Side-chain choices in an antibody Fv against an Enterococcus PTS subunit IIA

Picture an aspartate on a helix, its negative charge flanked by the rings of two phenylalanines and a tyrosine. It marks the site we are looking at on our target, the PTS sugar transporter subunit IIA from Enterococcus.

Here is the target sequence: MWKEKKTYQEYLNKLVAPLIRGYYVDEEFEKRILKRESQQSTFVNKEFAFPHTTNQLSQHIVLSVGLITDQGLAETGGNGVIFLFAIPEEMTAEVENELFELYDILFELIKMGIDEFIELAPTQESFLKLIKSKGERLHE

And here is the starting antibody Fv: VH: QVQLQESGPGLVKPSQTLSLTCSFSGFSLTKKVRRLGWIRQPSGKGLEWLAYITSNDEKYYNPSLKSRLTISKDTSKNQVSLKITSVTAADTAVYFCARYRLFQVLYWGQGTLVTVSS VL: DIQMTQSTSSLSASVGDRVTITCRASQRINGNVAWYQQKPGKAVKLLIYYALFLASGVPSRFSGSGSGTDYTLTISSLQQEDFATYFCQQHYTLSPTFGQGTKLEIK

Predicted structure:
């Protein structure tokens, strides 16, 4: 039996479903994020994607991260990382600044490449440590 | 509300020093790295980055112009200044003050035209 | 030194058209592209950052895309106020560089 690969859209659905069941995002969030992605791809290279849309339930940014290992991305036959953003429909200046700082950090981190990223951030704990450390360095 | 306002001489004679000042409001230079700088647009074409200065007084210059440029700040007056020595007609441009977030330009001033002519 | 090239210096279009402006970097820049709008007598305005994300207050008819070295700005249905010059800029290095600009003119 050959290893099963999934499409990008299948991985997106897997990331969104728990957010809806957990009430982190509204019921229509999945439709909106799929619509946004269909208009223009959010991949900035073959391996890192930044799907995003508005969220009606939270005044905080929700970030969900999916790691695609074992060359499981069907479109490329390789690895990938999905940074899924739920962005408050209306933001205070403080929340908007947090979003911008998070983008700064992530776009610096992906310069290391997919294999090194997966090695350094295989878990939520290691990812959060990496984010915090890089954020402090970029803004000093 | 963030505002950037350029002030300059309008007309400068060749070989003189061009001095520009940017007055800013709606933010402060802090220990977090915030870059303020200068970009110019010669008549007819593209944008040319000149210099920026950080809150820690680190100064970065376009290598092709470095020997003629001096950037400075005065935090008590909320000002950033640029001097260009030994100007020629090639220095005729609209000069913009710019505030960066890291390396993208978040805010631009309206621009001030400086003409180098005898 | 990263060169940014906008191969089209001038583009004519009509209100309602879909317009695409392109920008090529001399090396891979991982989406570190900003797009700016310049109108005569007005301050230059940030439209797109990190190749993808609209700046605050930018109409949704603007969108950005691209990867590696090739990036685009798209206006889905051109409005009268969109006639302007558009610049791309890399923000990958300490020394920002700009494309030459693409002037969007009324047909």
């Amino acid at each position: 039996m050959w290893k099963e690969k999934k499409t990008y859209q299948e991985y997106l659905n897997k990331l969104v479903a728990p957010l809806i069941r957990g009430y982190y995002v509204d019921e229509e969030f999945e439709k909106r994020i799929l619509k946004r992605e269909s208009q223009q791809s959010t991949f900035v290279n073959k391996e890192f994607a930044f799907p995003h849309t508005t969220n009606q339930l939270s005044q905080h940014i929700v970030l969900s991260v999916g790691l695609i290992t074992d060359q499981g991305l069907a479109e490329t036959g390789g690895n990938g990382v999905i940074f899924l953003f739920a962005i408050p429909e209306e933001m205070t200046a403080e929340v908007e600044n947090e979003l911008f700082e998070l983008y700064d950090i992530l776009f610096e981190l992906i310069k290391m490449g997919i294999d090194e990223f997966i090695e350094l951030a295989p878990t939520q704990e290691s990812f959060l440590k990496l984010i915090k450390s890089k954020g402090e360095r970029l803004h000093e | 509300q963030v505002q950037l306002q350029e002030s300059g001489p309008g007309l400068v004679k060749p070989s003189q020093t061009l001095s520009l000042t940017c007055s800013f409001s709606g933010f402060s230079l802090t220990k977090k790295v915030r870059r303020l700088g200068w970009i110019r647009q010669p008549s007819g074409k593209g944008l040319e980055w000149l210099a920026y200065i950080t809150s820690n007084d680190e100064k970065y210059y376009n290598p092709s112009l470095k020997s003629r440029l001096t950037i400075s700040k005065d935090t008590s007056k909320n000002q950033v200044s640029l001097k260009i020595t030994s100007v020629t007609a090639a220095d005729t441009a609209v000069y913009f003050c710019a505030r960066y977030r890291l390396f993208q330009v978040l805010y631009w001033g309206q621009g001030t035209l400086v003409t180098v002519s005898s | 030194d990263i060169q940014m090239t906008q191969s089209t210096s001038s583009l004519s279009a009509s209100v309602g058209d879909r317009v695409t402006i392109t920008c090529r970097a001399s090396q891979r820049i991982n989406g570190n592209v900003a797009w700016y709008q310049q109108k005569p007598g007005k301050a230059v305005k940030l439209l797109i950052y990190y190749a993808l994300f609209l700046a605050s207050g930018v109409p949704s008819r603007f969108s950005g895309s691209g990867s590696g070295t090739d990036y685009t700005l798209t206006i889905s249905s051109l409005q009268q106020e969109d006639f302007a010059t558009y610049f791309c800029q890399q923000h990958y290095t300490l020394s920002p560089t700009f494309g030459q600009g693409t002037k969007l003119e009324i047909k």

Every structure and outcome here is a computational prediction, and none comes from an assay. Numbering runs sequentially along each chain, with no antibody scheme. Binder residues carry the label VH or VL, and all others belong to the target.

Our aspartate is Asp104, and its aromatic neighbors are Phe100, Tyr103 and Phe107. At the start, CDR-L2 lies across this patch and reaches toward the target loop containing Val44, while CDR-H3 meets Phe100 and Asp104. We compare each candidate with the baseline, meaning the best design so far.

We begin with VL p.Gly31Leu, and the predicted effect is negative. This CDR-L1 glycine only grazes target Val44 and Phe107. Leucine might seem a good match for those hydrophobic neighbors, but the candidate cannot be placed reliably on the target. Perhaps there is little room, or the loop needs glycine's backbone freedom. We keep the glycine.

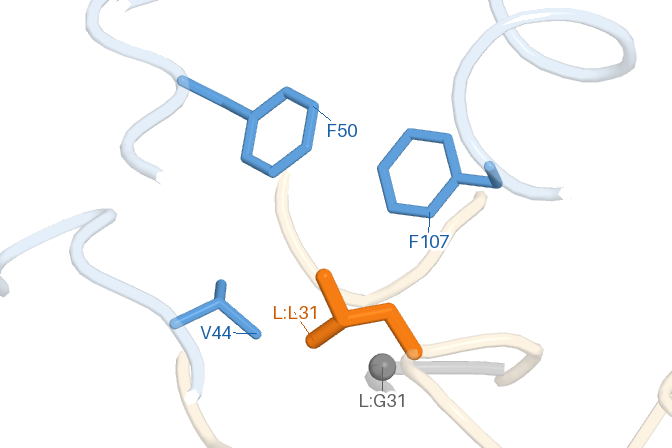
VL p.Gly31Leu near target Val44, Phe50 and Phe107, with the old side chain gray, the new one orange and target residues blue. Only one of the repeated predictions is pictured each time, with dashes for its possible hydrogen bonds; the text counts only contacts that most of the models share.

Next comes VL p.Leu52Asp/p.Phe53Ser, which is computed to be strongly unfavorable. In the baseline's CDR-L2, VL Leu52 rests against target Thr42 and Val44, and VL Phe53 nestles among the rings of Phe50, His52, Tyr103 and Phe107. The candidate has no dependable binding geometry. Small polar side chains probably cover this largely nonpolar surface poorly, although we cannot divide the blame between the edits.

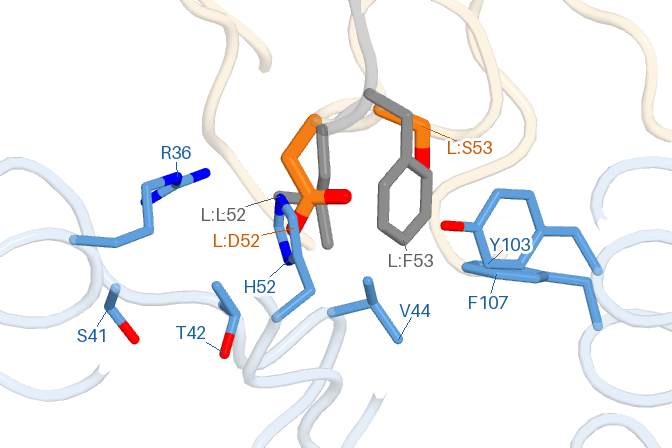
VL p.Leu52Asp/p.Phe53Ser laid onto the baseline's pose, with target Thr42, Val44, His52, Tyr103 and Phe107.

With VH p.Arg101Leu/VL p.Phe53Leu, we expect a much weaker binder. VH Arg101, in CDR-H3, normally leans on target Phe100, and VL Phe53 fills the aromatic cluster. Leucine is hydrophobic, but it lacks the charge of one and the flat ring of the other. Either loss could matter, and the modelled complex is too uncertain to tell us more.

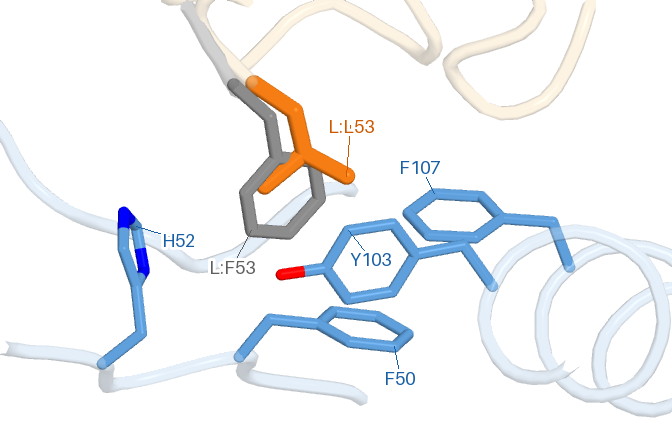
VL p.Phe53Leu laid onto the baseline's pose, among target Phe50, His52, Tyr103 and Phe107.

Now take VL p.Gly31Val/p.Ser56His, whose predicted effect is negative. Both original residues make only glancing contact, VL Gly31 with target Val44 and Phe107, and VL Ser56, in CDR-L2, with Glu96. No clear pose emerges. A second setback after enlarging the glycine fits the idea of limited room, but the histidine may also contribute.

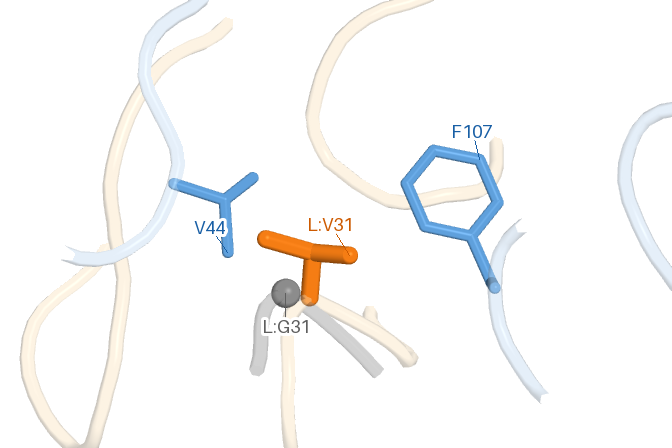
VL p.Gly31Val beside target Val44 and Phe107.

The pair VL p.Phe53Gln/p.Tyr92Trp is computed to be very unfavorable. Glutamine offers a polar amide where a ring meets the target's aromatics. Tryptophan enlarges a CDR-L3 residue that lies against target Lys111 and shares a backbone hydrogen bond with it. We have no trustworthy view of the new contacts. Every candidate that replaces VL Phe53 has fared badly, which suggests the ring matters, though each carries a second edit.

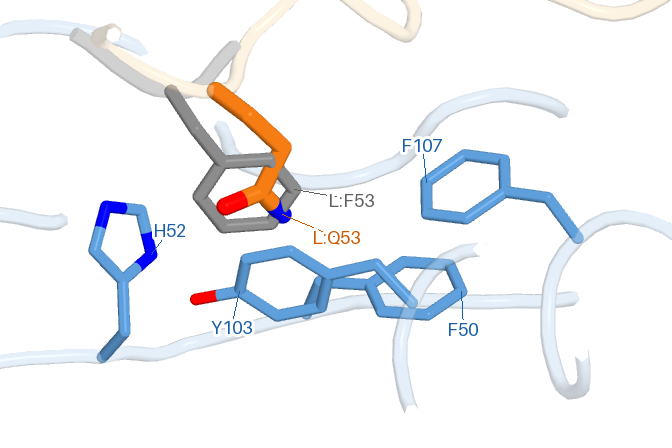
VL p.Phe53Gln laid onto the baseline's pose, with target Phe50, His52, Tyr103 and Phe107.

What about VL p.Tyr50Phe/p.Phe53Leu? The predicted effect is large and negative. VL Tyr50, in CDR-L2, sits against target Tyr103, Asp104 and Phe107 and hydrogen-bonds to the aspartate. This candidate gives up that tyrosine's hydroxyl along with the neighboring ring, and finds no convincing placement. Even conservative edits can be costly together, and we cannot say which costs more.

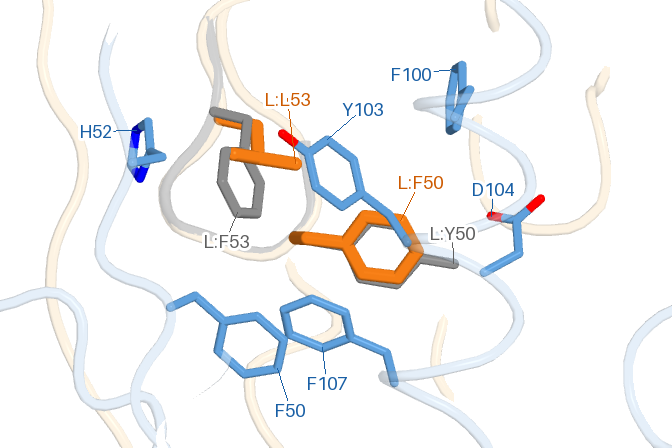
VL p.Tyr50Phe/p.Phe53Leu laid onto the baseline's pose, with target Phe50, His52, Tyr103, Asp104 and Phe107.

Moving to CDR-H1, VH p.Arg34Asp is expected to give a far weaker binder. The arginine has no persistent contact with the target, and the candidate has no reliable pose, so contacts do not explain this result. The charge reversal may act indirectly, in a way that depends on the surrounding design.

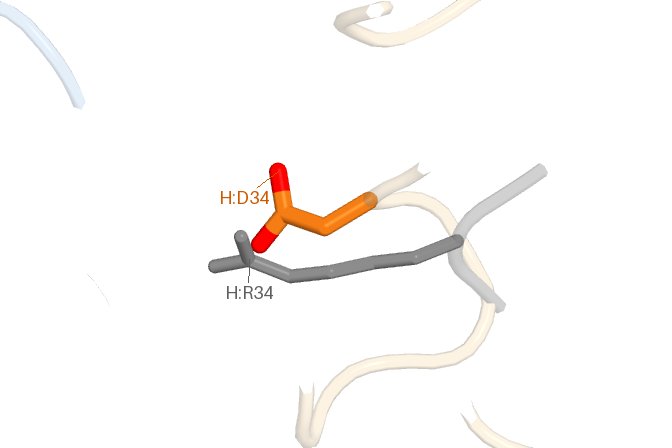
VH p.Arg34Asp, with no target residue close enough to be drawn.

Back in CDR-L2, VL p.Tyr50Ile is computed to be highly unfavorable. Here the tyrosine is changed alone. Isoleucine can neither hydrogen-bond to target Asp104 through its side chain nor present a ring to Tyr103 and Phe107. Those are plausible reasons, though the new arrangement is unresolved. Our baseline is still the starting design.

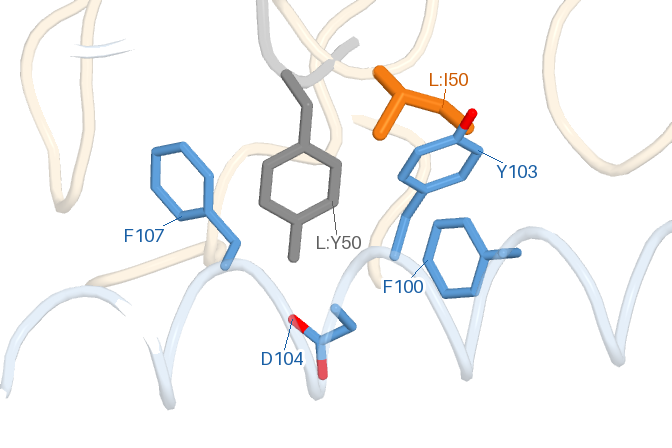
VL p.Tyr50Ile with target Phe100, Tyr103, Asp104 and Phe107.

For VH p.Gln104Arg, the predicted effect is large and positive. The CDR-H3 glutamine only brushes target Asp104, which happens to share its number. Arginine is longer and positively charged, and it forms a salt bridge with that aspartate. Turning a marginal contact into a charge pair likely explains the gain. This candidate becomes the baseline.

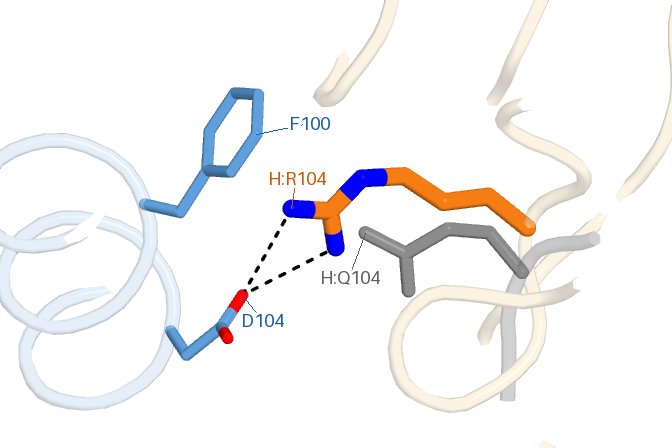
VH p.Gln104Arg with target Phe100 and Asp104.

On that background, VL p.Tyr50Val is expected to be a much weaker binder. Valine is short and branched, poorly suited to reproducing the tyrosine's contacts with target Tyr103, Asp104 and Phe107, and the complex cannot be modelled with confidence. Apparently the added salt bridge does not make the tyrosine dispensable, so it stays.

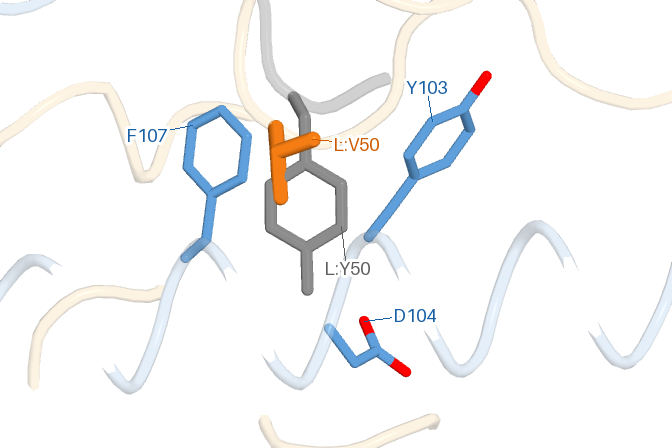
VL p.Tyr50Val with target Tyr103, Asp104 and Phe107.

Consider VH p.Arg101Lys, for which the predicted effect is strongly negative. In the current baseline, this arginine hydrogen-bonds to target Asn97, lies against Phe100 and forms a salt bridge with Asp104. Lysine trades all of that for a salt bridge with Glu101. Elsewhere, VL Ser56 gains a hydrogen bond to Glu96, while VL Leu52 loses a backbone hydrogen bond to Arg36. Charge alone seems insufficient: arginine's broad, flat guanidinium group can engage several partners at once. We retain it.

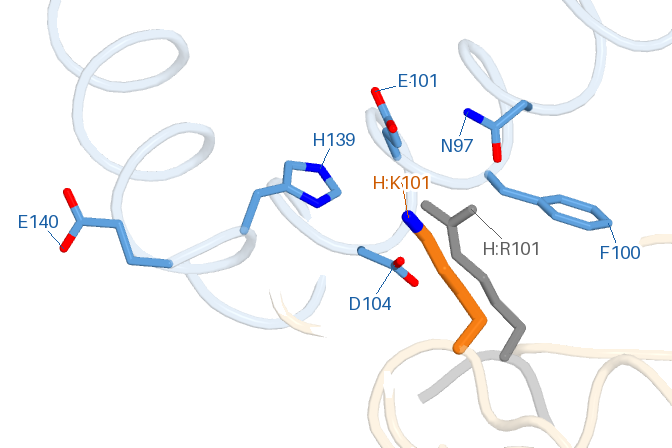
VH p.Arg101Lys with target Asn97, Phe100, Glu101 and Asp104.

The combination VL p.Asn30Asp/p.Leu94Asp is computed to be favorable. In CDR-L1, VL Asn30 skims target Val44, Asn45, Phe107 and Lys111, whereas the aspartate settles against Asn45 and hydrogen-bonds to it. VL position 94, in CDR-L3, has no lasting target contact before or after. The backbone bond between VL Leu52 and Arg36 is lost here too. The more definite polar contact may help, but neither edit is tested alone, and both go into the baseline.

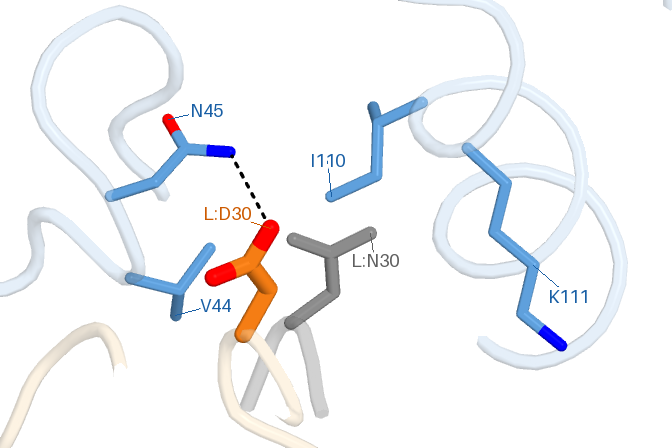
VL p.Asn30Asp with target Val44, Asn45, Ile110 and Lys111.

Then we have VH p.Arg34Asp/VL p.Ala55Lys, expected to be a stronger binder. VL Ala55, in CDR-L2, has no stable contact, but lysine reaches target Glu96 and Phe100, packing against both and forming a salt bridge with the glutamate. VL Ser56 also gains hydrogen bonds to Glu96, and VH Arg101 adds a salt bridge with Glu101. At VH position 34, a faint contact with Glu140 disappears.

Recall that the same VH edit alone is computed to be very unfavorable in the starting design. The lysine may outweigh its cost, or the changed background may tolerate it. We cannot separate these possibilities, and both edits are carried forward.

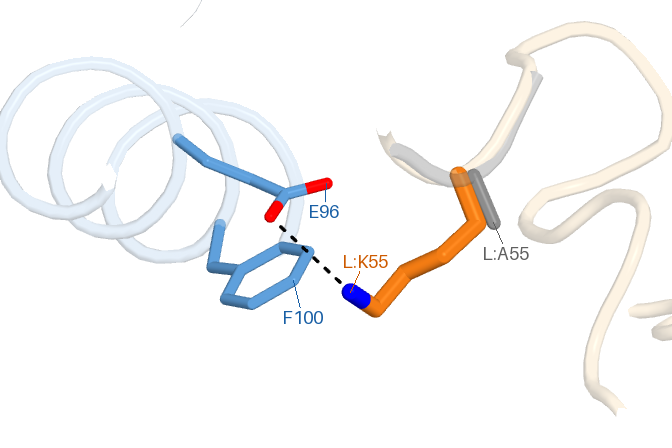
VL p.Ala55Lys with target Glu96 and Phe100.

With VL p.Tyr49Phe/p.Leu52Trp, the predicted effect is negative. At VL framework position 49, phenylalanine keeps the contact with target Phe100 but loses Tyr103. Tryptophan retains Thr42 and Phe50, gives up Val44, and reaches His52 and Tyr103. Neighboring contacts shift as well. VL Phe53 leaves Phe50 and picks up Leu99 and Phe100, VL Tyr50 no longer packs against Asp104, and VH Leu106 loses Phe100, although VL Tyr92 gains a backbone hydrogen bond to Lys111. The bulky indole may crowd the aromatic cluster, but the missing hydroxyl could matter too. The baseline stands.

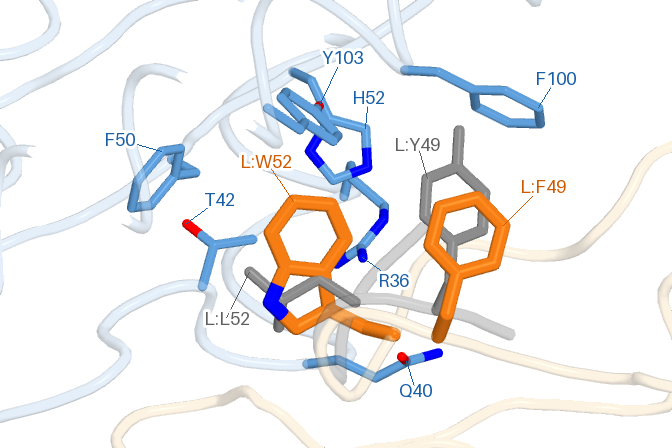
VL p.Tyr49Phe/p.Leu52Trp with target Thr42, Phe50, His52, Phe100 and Tyr103.

Turn now to VL p.Tyr50Asn, which is computed to be unfavorable. Asparagine still touches target Phe107, but loses Tyr103 and Asp104, hydrogen bond included. VH Lys32 and VL Ser65 also lose their hydrogen bonds to the backbones of Glu140 and Ser41, respectively. Neither this small polar residue nor the branched hydrophobic ones replace tyrosine, which suggests that the position needs its combination of reach, ring and hydroxyl.

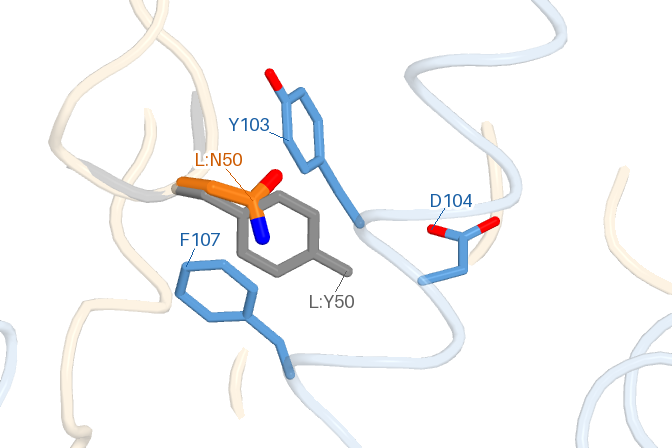
VL p.Tyr50Asn with target Tyr103, Asp104 and Phe107.

The best design overall therefore carries VH p.Arg34Asp/p.Gln104Arg and VL p.Asn30Asp/p.Ala55Lys/p.Leu94Asp. It is expected to be a far stronger binder than the start, and its interface is modelled with confidence.

Here is its sequence: VH: QVQLQESGPGLVKPSQTLSLTCSFSGFSLTKKVDRLGWIRQPSGKGLEWLAYITSNDEKYYNPSLKSRLTISKDTSKNQVSLKITSVTAADTAVYFCARYRLFRVLYWGQGTLVTVSS VL: DIQMTQSTSSLSASVGDRVTITCRASQRIDGNVAWYQQKPGKAVKLLIYYALFLKSGVPSRFSGSGSGTDYTLTISSLQQEDFATYFCQQHYTDSPTFGQGTKLEIK

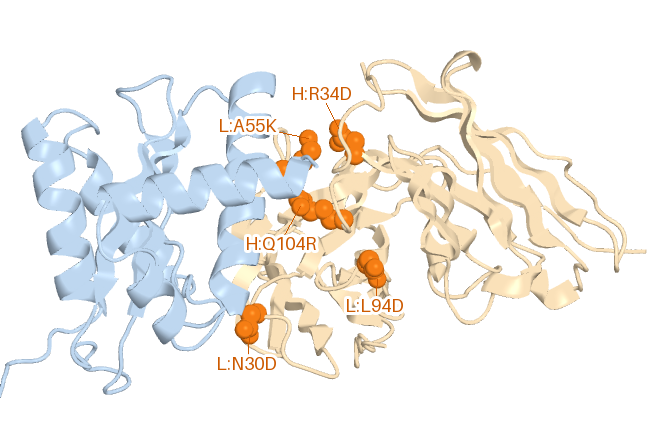
The whole final complex, with the target pale blue, the binder pale orange and the side chains that differ from the start as orange spheres.

So what does this target want from a binder? At the center, the predictions favor rings against rings: tyrosine at VL 50, spanning target Tyr103 and Phe107 while bonding to Asp104, and, on the evidence of paired edits, phenylalanine at VL 53, with VL Tyr49 and VL Leu52 alongside. Facing the helix's acidic residues, they favor long, positive side chains, above all arginines at VH 101 and VH 104 around Asp104. Lysine at VL 55 beside Glu96 and aspartate at VL 30 beside Asn45 also appear to suit the site, though each arrives with another edit.

The predictions argue against shrinking the central aromatics, swapping VH Arg101 for lysine or enlarging VL Gly31, and they suggest caution with extra bulk at VL 52 or an isolated charge reversal at VH 34. The favored design keeps its aromatic core intact and matches the target's charges around it.